Q: What surface of the target does the binder cover?

A: The target is a secreted protein, or perhaps one domain of it. The binder, a nanobody, covers a helical stretch and the neighbouring strands and glycine-rich loop. All structures and outcomes here are computed, so real binding may differ.

Q: The target sequence is: MTTTPPVGVYAVDTRSGRVGIVMGHEGPYVQMRPFGGGREWDAEPGDVRHATPSERLSAATAYTNARSRGEVP

The starting nanobody is: QVQLQESGGGLVQAGGSLRLSCVASGRISYDDIMVWFRQAPGKERKFVAAILEGVTLYAESVKGRFTISRDNAKNTVHLQMNSLKPEDTAVYYCHSLDMYGFRDYWGKGTQVTVSS

Predicted starting complex, target first:
Amino acid sequence: MTTTPPVGVYAVDTRSGRVGIVMGHEGPYVQMRPFGGGREWDAEPGDVRHATPSERLSAATAYTNARSRGEVP
Amino acid sequence: QVQLQESGGGLVQAGGSLRLSCVASGRISYDDIMVWFRQAPGKERKFVAAILEGVTLYAESVKGRFTISRDNAKNTVHLQMNSLKPEDTAVYYCHSLDMYGFRDYWGKGTQVTVSS
Repeated sequence: MTTTPPVGVYAVDTRSGRVGIVMGHEGPYVQMRPFGGGREWDAEPGDVRHATPSERLSAATAYTNARSRGEVP
Repeated sequence: QVQLQESGGGLVQAGGSLRLSCVASGRISYDDIMVWFRQAPGKERKFVAAILEGVTLYAESVKGRFTISRDNAKNTVHLQMNSLKPEDTAVYYCHSLDMYGFRDYWGKGTQVTVSS
């Protein structure tokens, strides 16, 4: 039985520390998308856990801060 | 559709305090992220503080001096600014970001000027 967060919730890829939204569970991997959109990546199901509100806030502020500086689209 | 309106800016001496308010005219979800940014003349906008639910995050330059808070009943976010310094002089913007980061809103800004 998998404990991997469901599609549509924020999760952390514990190997990289990246926060993203779970997009799917294709093949042996979990597809994740970064906050605000962008290139998806594959994560090992065992390395994916729910993100805390603090982790969601940190990711969101990093994104909007980078956006205000023109570092992301 | 959300509109944000800042208030509480003004001229204050260094060491003084100001309290900024941001009132949302549309529905703001508990899950939306509310952020304060500031922009000094000739500089890019910089992050100041953010709040999601009860969790807060501050830029290092304002930690211990500024406090962000949220009153969901009044659709209002506050920024308490203490121990103000001339380098805090900027237009302060209220910013709302949905939980997924796809929709955002900006206020018109309120000027804060800190004299030495």

Numbering is sequential along each chain, with no antibody scheme. Each round changes the binder and is compared with the reference, the best design so far. What does L57E/M99Y do?

A: In CDR2, binder L57 lies against target L57 and T61, while M99 in CDR3 makes a backbone hydrogen bond to target Y10. The pair outperforms the start in silico and becomes the reference. E57 keeps the packing and adds hydrogen bonds to target S58 and T61. Y99 keeps the backbone bond and rests against target Y10 and R56. Either gain could be responsible.

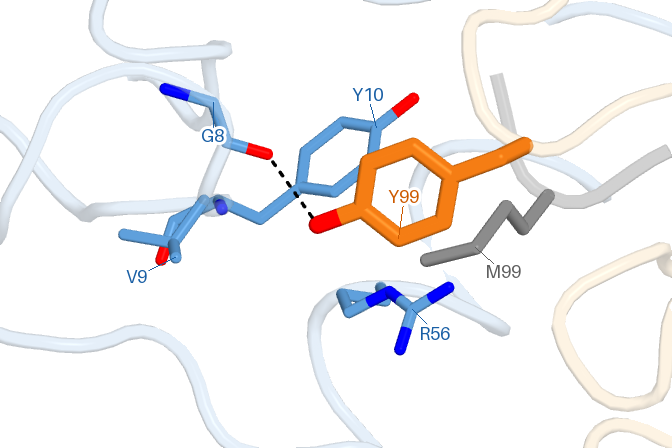
M99Y beside target G8, V9, Y10 and R56, with the old side chain gray, the new one orange and target residues blue. Only one of the repeated predictions is pictured each time, with dashes for its possible hydrogen bonds; the text follows the consensus of the predictions, so the two can differ.

Q: What about F102I in CDR3?

A: F102 lies across target R33, G36 and G37. The substitution is predicted to be beneficial and is carried forward. I102 touches only G36, and binder L97 gains contact with target T64. A smaller side chain may let CDR3 settle better, though the contacts give no clear explanation.

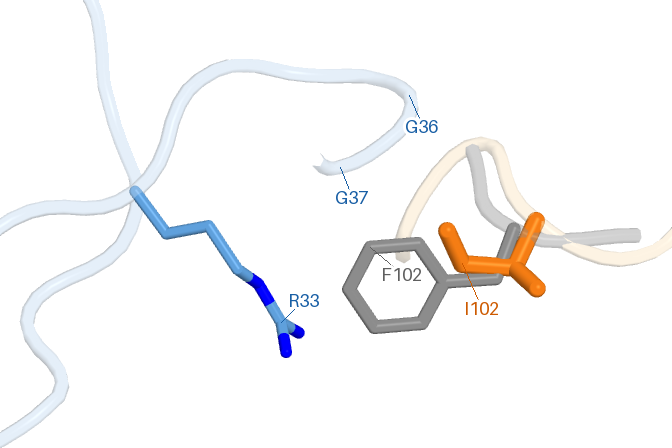
F102I with target R33, G36 and G37.

Q: And L97I, in the same loop?

A: L97 sits against target F35 and T64. The change is predicted to be neutral, so leucine stays. Isoleucine reaches the same two residues, and a few contacts lapse elsewhere, including a hydrogen bond from binder H95 to T64. The site seems to accept either isomer.

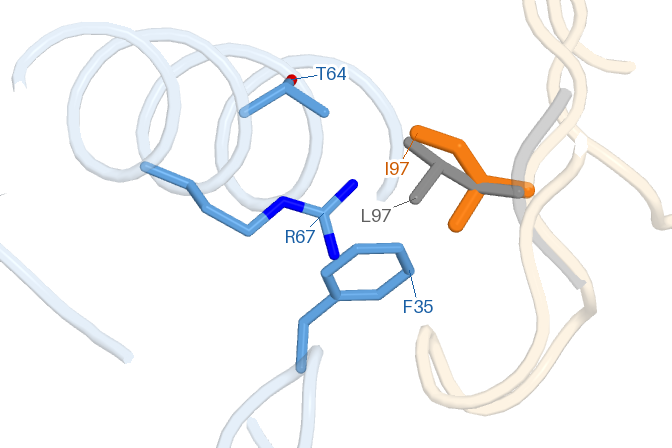
L97I with target F35, T64 and R67.

Q: How does I33Q in CDR1 fare?

A: I33 contacts target F35 and A60. Glutamine outperforms it in silico, giving a new reference. Q33 lies against target L57 and A60 and hydrogen-bonds to T61 and T64, while binder Y100 gains backbone bonds to target Y10 and R33. The long side chain probably suits this mixed surface, covering its nonpolar part and offering an amide to the threonine hydroxyls.

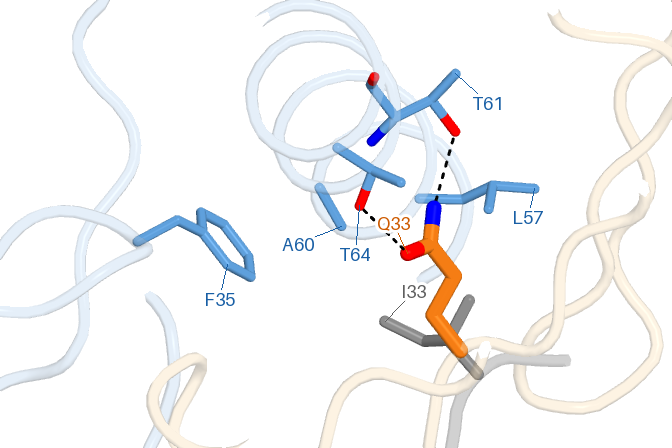
I33Q with target F35, L57, A60, T61 and T64.

Q: What happens with G101S?

A: G101 in CDR3 forms a backbone-to-backbone hydrogen bond with target G36. Serine is predicted to be strongly deleterious and is dropped. The variant has no reliable placement on the target. Such a close approach may leave no room for a side chain, or may need backbone angles that favor glycine.

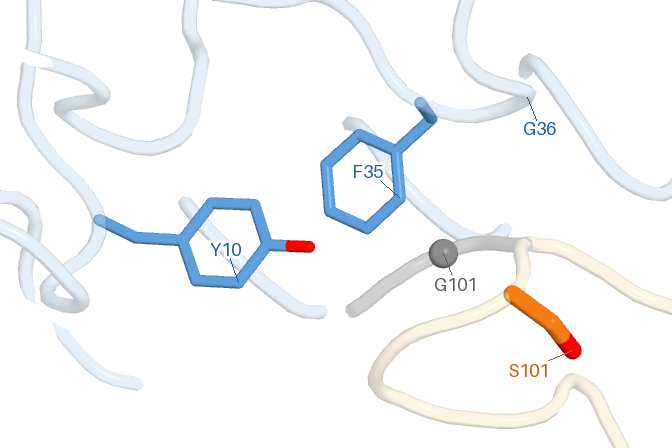
G101S laid onto the earlier design's pose, with target Y10, F35 and G36.

Q: And A50W in CDR2?

A: A50 only grazes target L57 and T61. The variant underperforms badly in silico, so alanine remains. No dependable pose emerges, probably because tryptophan cannot fit between the nanobody and the helix. A lightly touching residue need not have empty space beside it.

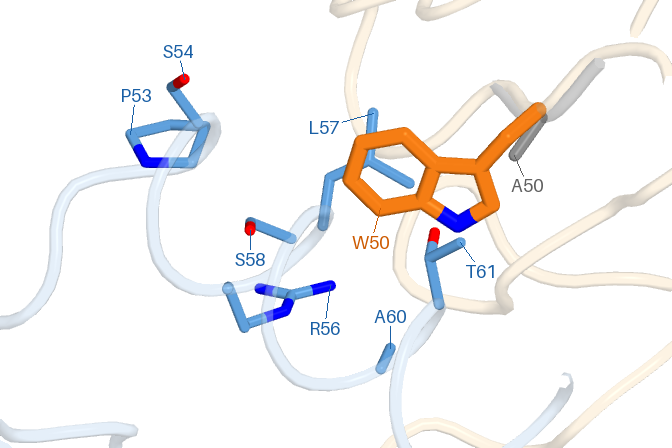
A50W laid onto the earlier design's pose, with the target helix, including L57, A60 and T61.

Q: What does L52V/T56F do to that loop?

A: Binder L52 rests on target R56 and L57, and T56 just brushes target L57. Together the substitutions are predicted to be highly deleterious, and neither is kept. V52 no longer reaches R56, F56 remains peripheral, and binder Q33 and E57 both lose their hydrogen bonds to target T61. The grip on the helix appears to loosen, but the blame cannot be divided.

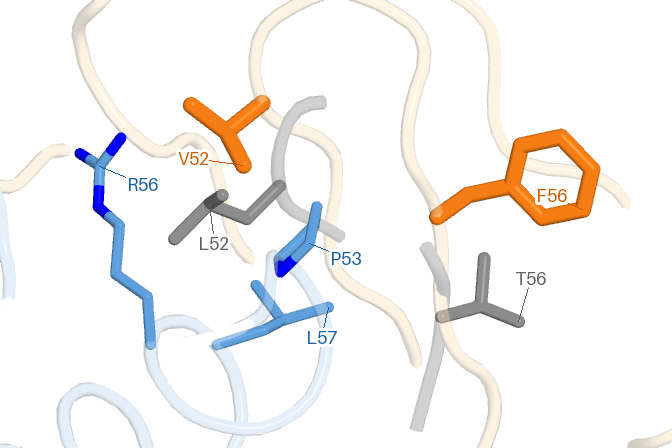
L52V/T56F with target P53, R56 and L57.

Q: What about Q33T?

A: Q33 touches target L57 and A60 and bonds to T61 and T64. Threonine underperforms it in silico and is set aside. T33 contacts only A60, and some backbone bonds shift elsewhere. Although polar, it is probably too short to reach the target's hydroxyls.

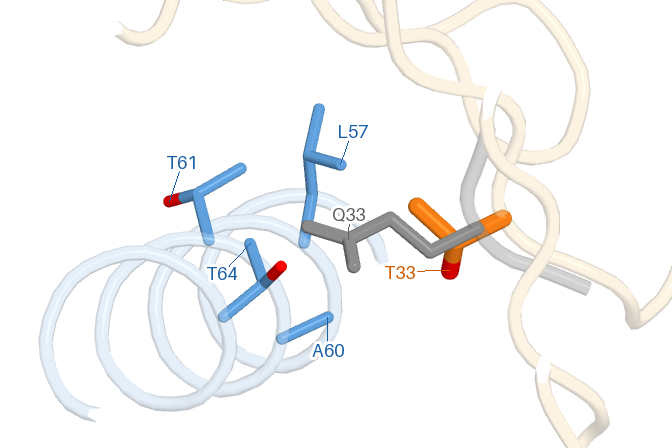
Q33T with target L57, A60, T61 and T64.

Q: How does E53S in CDR2 compare?

A: E53 forms a salt bridge with target R56. The substitution is predicted to be beneficial and joins the reference. S53 hydrogen-bonds to the same arginine, while binder V55 loses contact with target S54. Exposed salt bridges often contribute little, and serine may satisfy R56 without the cost of pinning down a long, charged side chain.

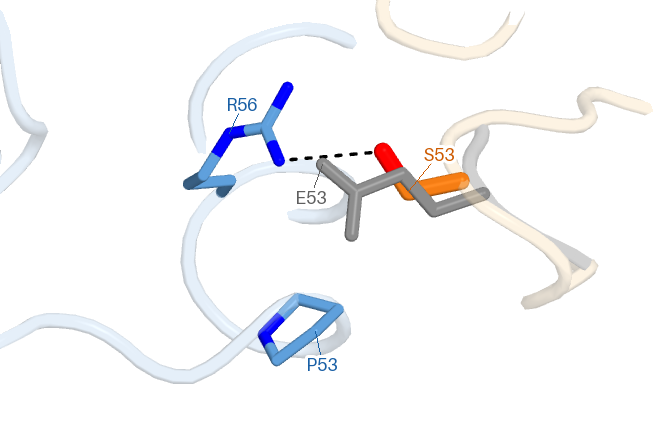
E53S with target P53 and R56.

Q: And Y99E?

A: Y99 lies against target Y10 and R56, hydrogen-bonds to the backbone of G8, and uses its own backbone to bond to Y10. Glutamate underperforms by a wide margin in silico, so tyrosine stays. E99 makes only backbone bonds, to Y10 and R56, and binder L97 and Y100 lose their packing on target F35 and I21. The ring's broad surface seems to matter more than a negative charge near the arginine.

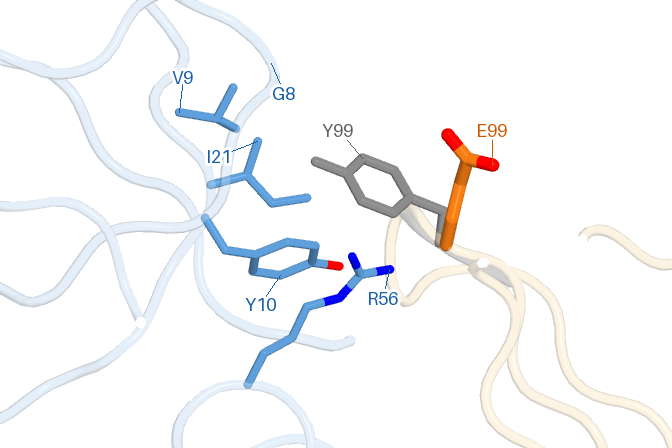
Y99E with target G8, V9, Y10, I21 and R56.

Q: What comes of S53Y?

A: S53 has its hydrogen bond to target R56. The change is predicted to be deleterious and is not retained. Y53 leans on target P53 instead, and binder Q33 loses its hold on target A60 and T64, despite a new salt bridge from framework E44 to target R69. The bulky ring may nudge the nanobody along the helix.

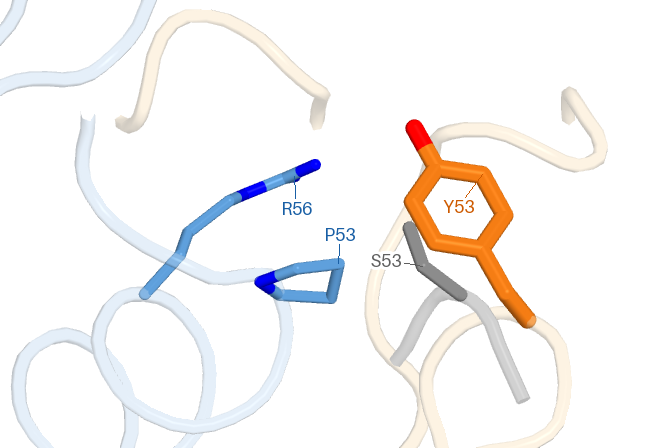
S53Y with target P53 and R56.

Q: What about L52D/L97H?

A: Binder L52 covers target R56 and L57, and L97 now sits against target F35 and Y63. This pair falls far short of the reference in silico and is discarded. The model cannot place it with confidence. Both substitutions put polar groups on largely nonpolar patches, a plausible cost, though either alone might account for the result.

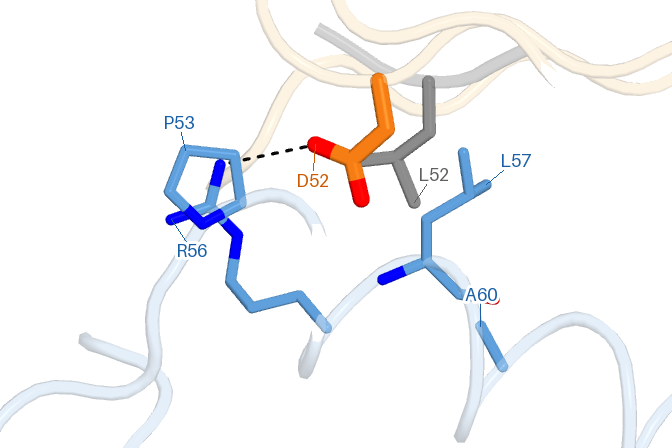
L52D with target P53, R56, L57 and A60.

Q: And L97F/I102L?

A: L97 contacts target F35 and Y63, and I102 now rests on target R33. The combination is predicted to be strongly deleterious, leaving the reference unchanged. F97 adds contact with target T64, but L102 only skims R33, G36 and G37. Backbone bonds from binder Y100 to target Y10 and from G101 to target G36 disappear. One or both changes may displace CDR3.

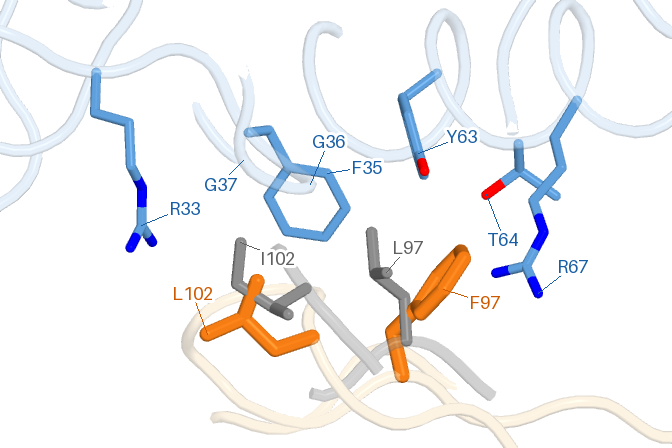
L97F/I102L with target residues including R33, F35, G36, Y63 and T64.

Q: What does E57K do?

A: Binder E57 touches target L57 and hydrogen-bonds to T61. Lysine underperforms in silico, so glutamate is kept. K57 preserves the packing but lacks the bond. It cannot accept a hydrogen bond from threonine, and its positive charge may be unwelcome beside an arginine-bearing helix.

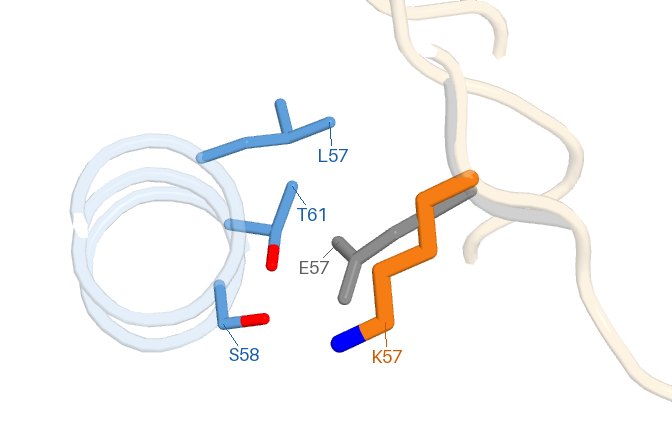
E57K with target L57, S58 and T61.

Q: How about Q33V?

A: Q33 spans target L57, A60, T61 and T64. Valine is predicted to be severely deleterious and is rejected. It still touches L57 and A60 but cannot bond to the threonines, and binder Y100 loses its backbone bonds to target Y10 and R33. Like isoleucine and threonine, it probably lacks the reach and polar tip this site favors.

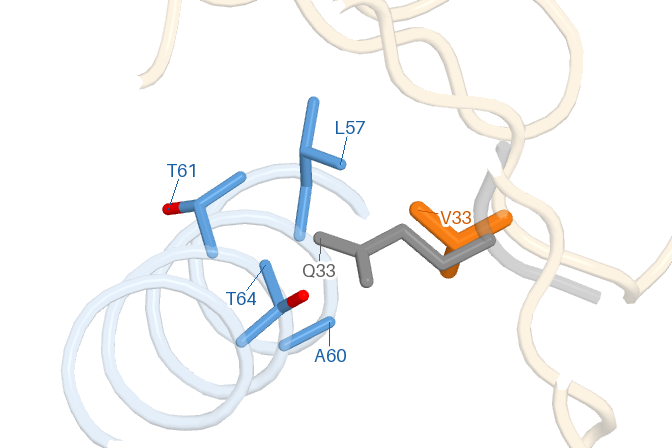
Q33V with target L57, A60, T61 and T64.

Q: What happens with D31F in CDR1?

A: D31 hydrogen-bonds to target R56 through its backbone. In silico the variant underperforms, and aspartate stays. F31 makes no lasting contact with the target. Binder D32 gains a salt bridge to R56, but Y99 loses its packing there, suggesting an unhelpful rearrangement around the arginine.

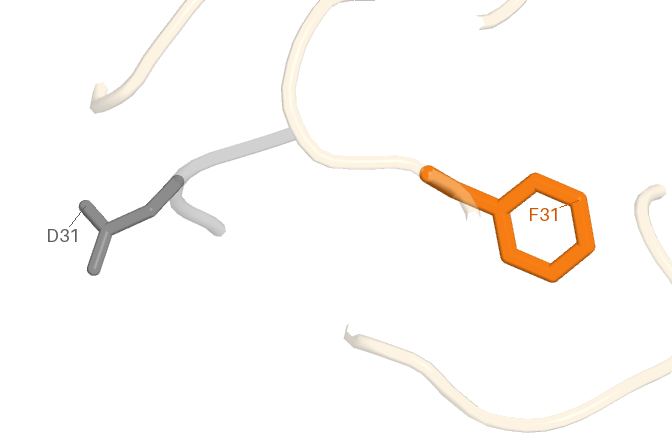
D31F, with the old binder laid onto the new pose and no target residue close enough to be drawn.

Q: And D31T?

A: The contact at stake is again the backbone bond from D31 to target R56. Threonine is predicted to be deleterious too, and is not adopted. The bond survives, while binder I102 gains contact with target G36 and L97 loses target F35. These shifts do not clearly explain the outcome. Aspartate may help through its charge or by shaping CDR1.

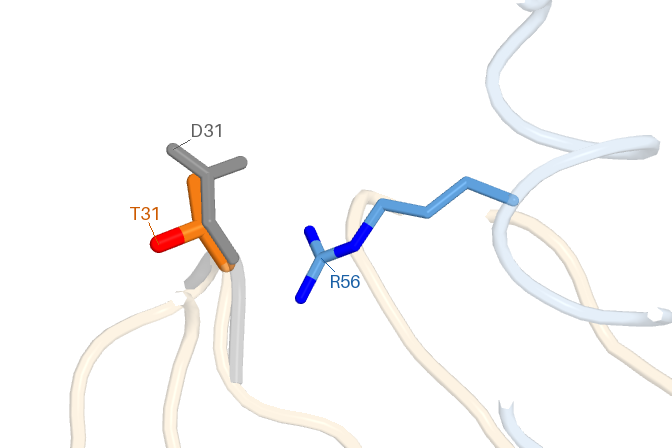
D31T with target R56.

Q: Which design is best overall?

A: It is the one carrying I33Q/E53S/L57E/M99Y/F102I, which far outperforms the start in silico and has a confidently predicted interface.

Its sequence is: QVQLQESGGGLVQAGGSLRLSCVASGRISYDDQMVWFRQAPGKERKFVAAILSGVTEYAESVKGRFTISRDNAKNTVHLQMNSLKPEDTAVYYCHSLDYYGIRDYWGKGTQVTVSS

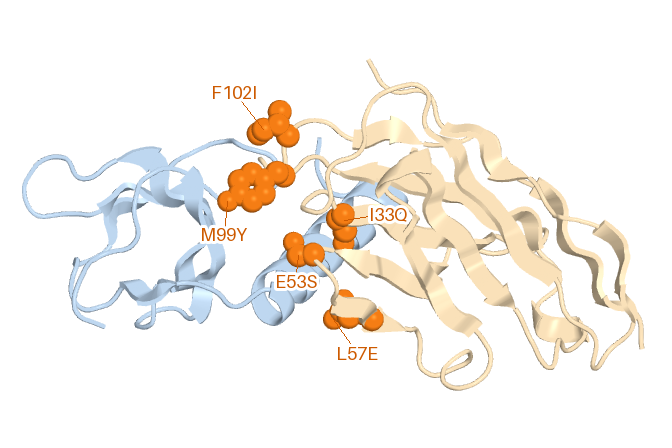
The whole final complex, with the target pale blue, the binder pale orange and side chains that differ from the start as orange spheres.

Q: What does this target want from a binder?

A: Along the helix, the predictions favor nonpolar contact combined with well-placed hydrogen bonds. Glutamine at binder position 33 reaches target T61 and T64, glutamate at 57 also engages T61, and leucine at 52 covers target R56 and L57. Around R56, they favor a small polar residue at binder position 53 and aspartate at 31.

On the strands and loop, they favor tyrosine at binder position 99 against target Y10, glycine at 101 against target G36, and isoleucine at 102. Leucine or isoleucine at 97 suits target F35. Binder Y100 adds backbone bonds, framework F37, F47 and W106 lie along the helix, and D104 pairs with target R67, though these positions are not varied.

The predictions argue against bulky rings at binder positions 31, 50 and 53, short branched side chains at 33, lysine at 57, glutamate at 99 and even a side chain as small as serine at 101. Changes that disturb the hydrogen bonds to target T61 or the backbone bonds of CDR3 tend to fare poorly in the model.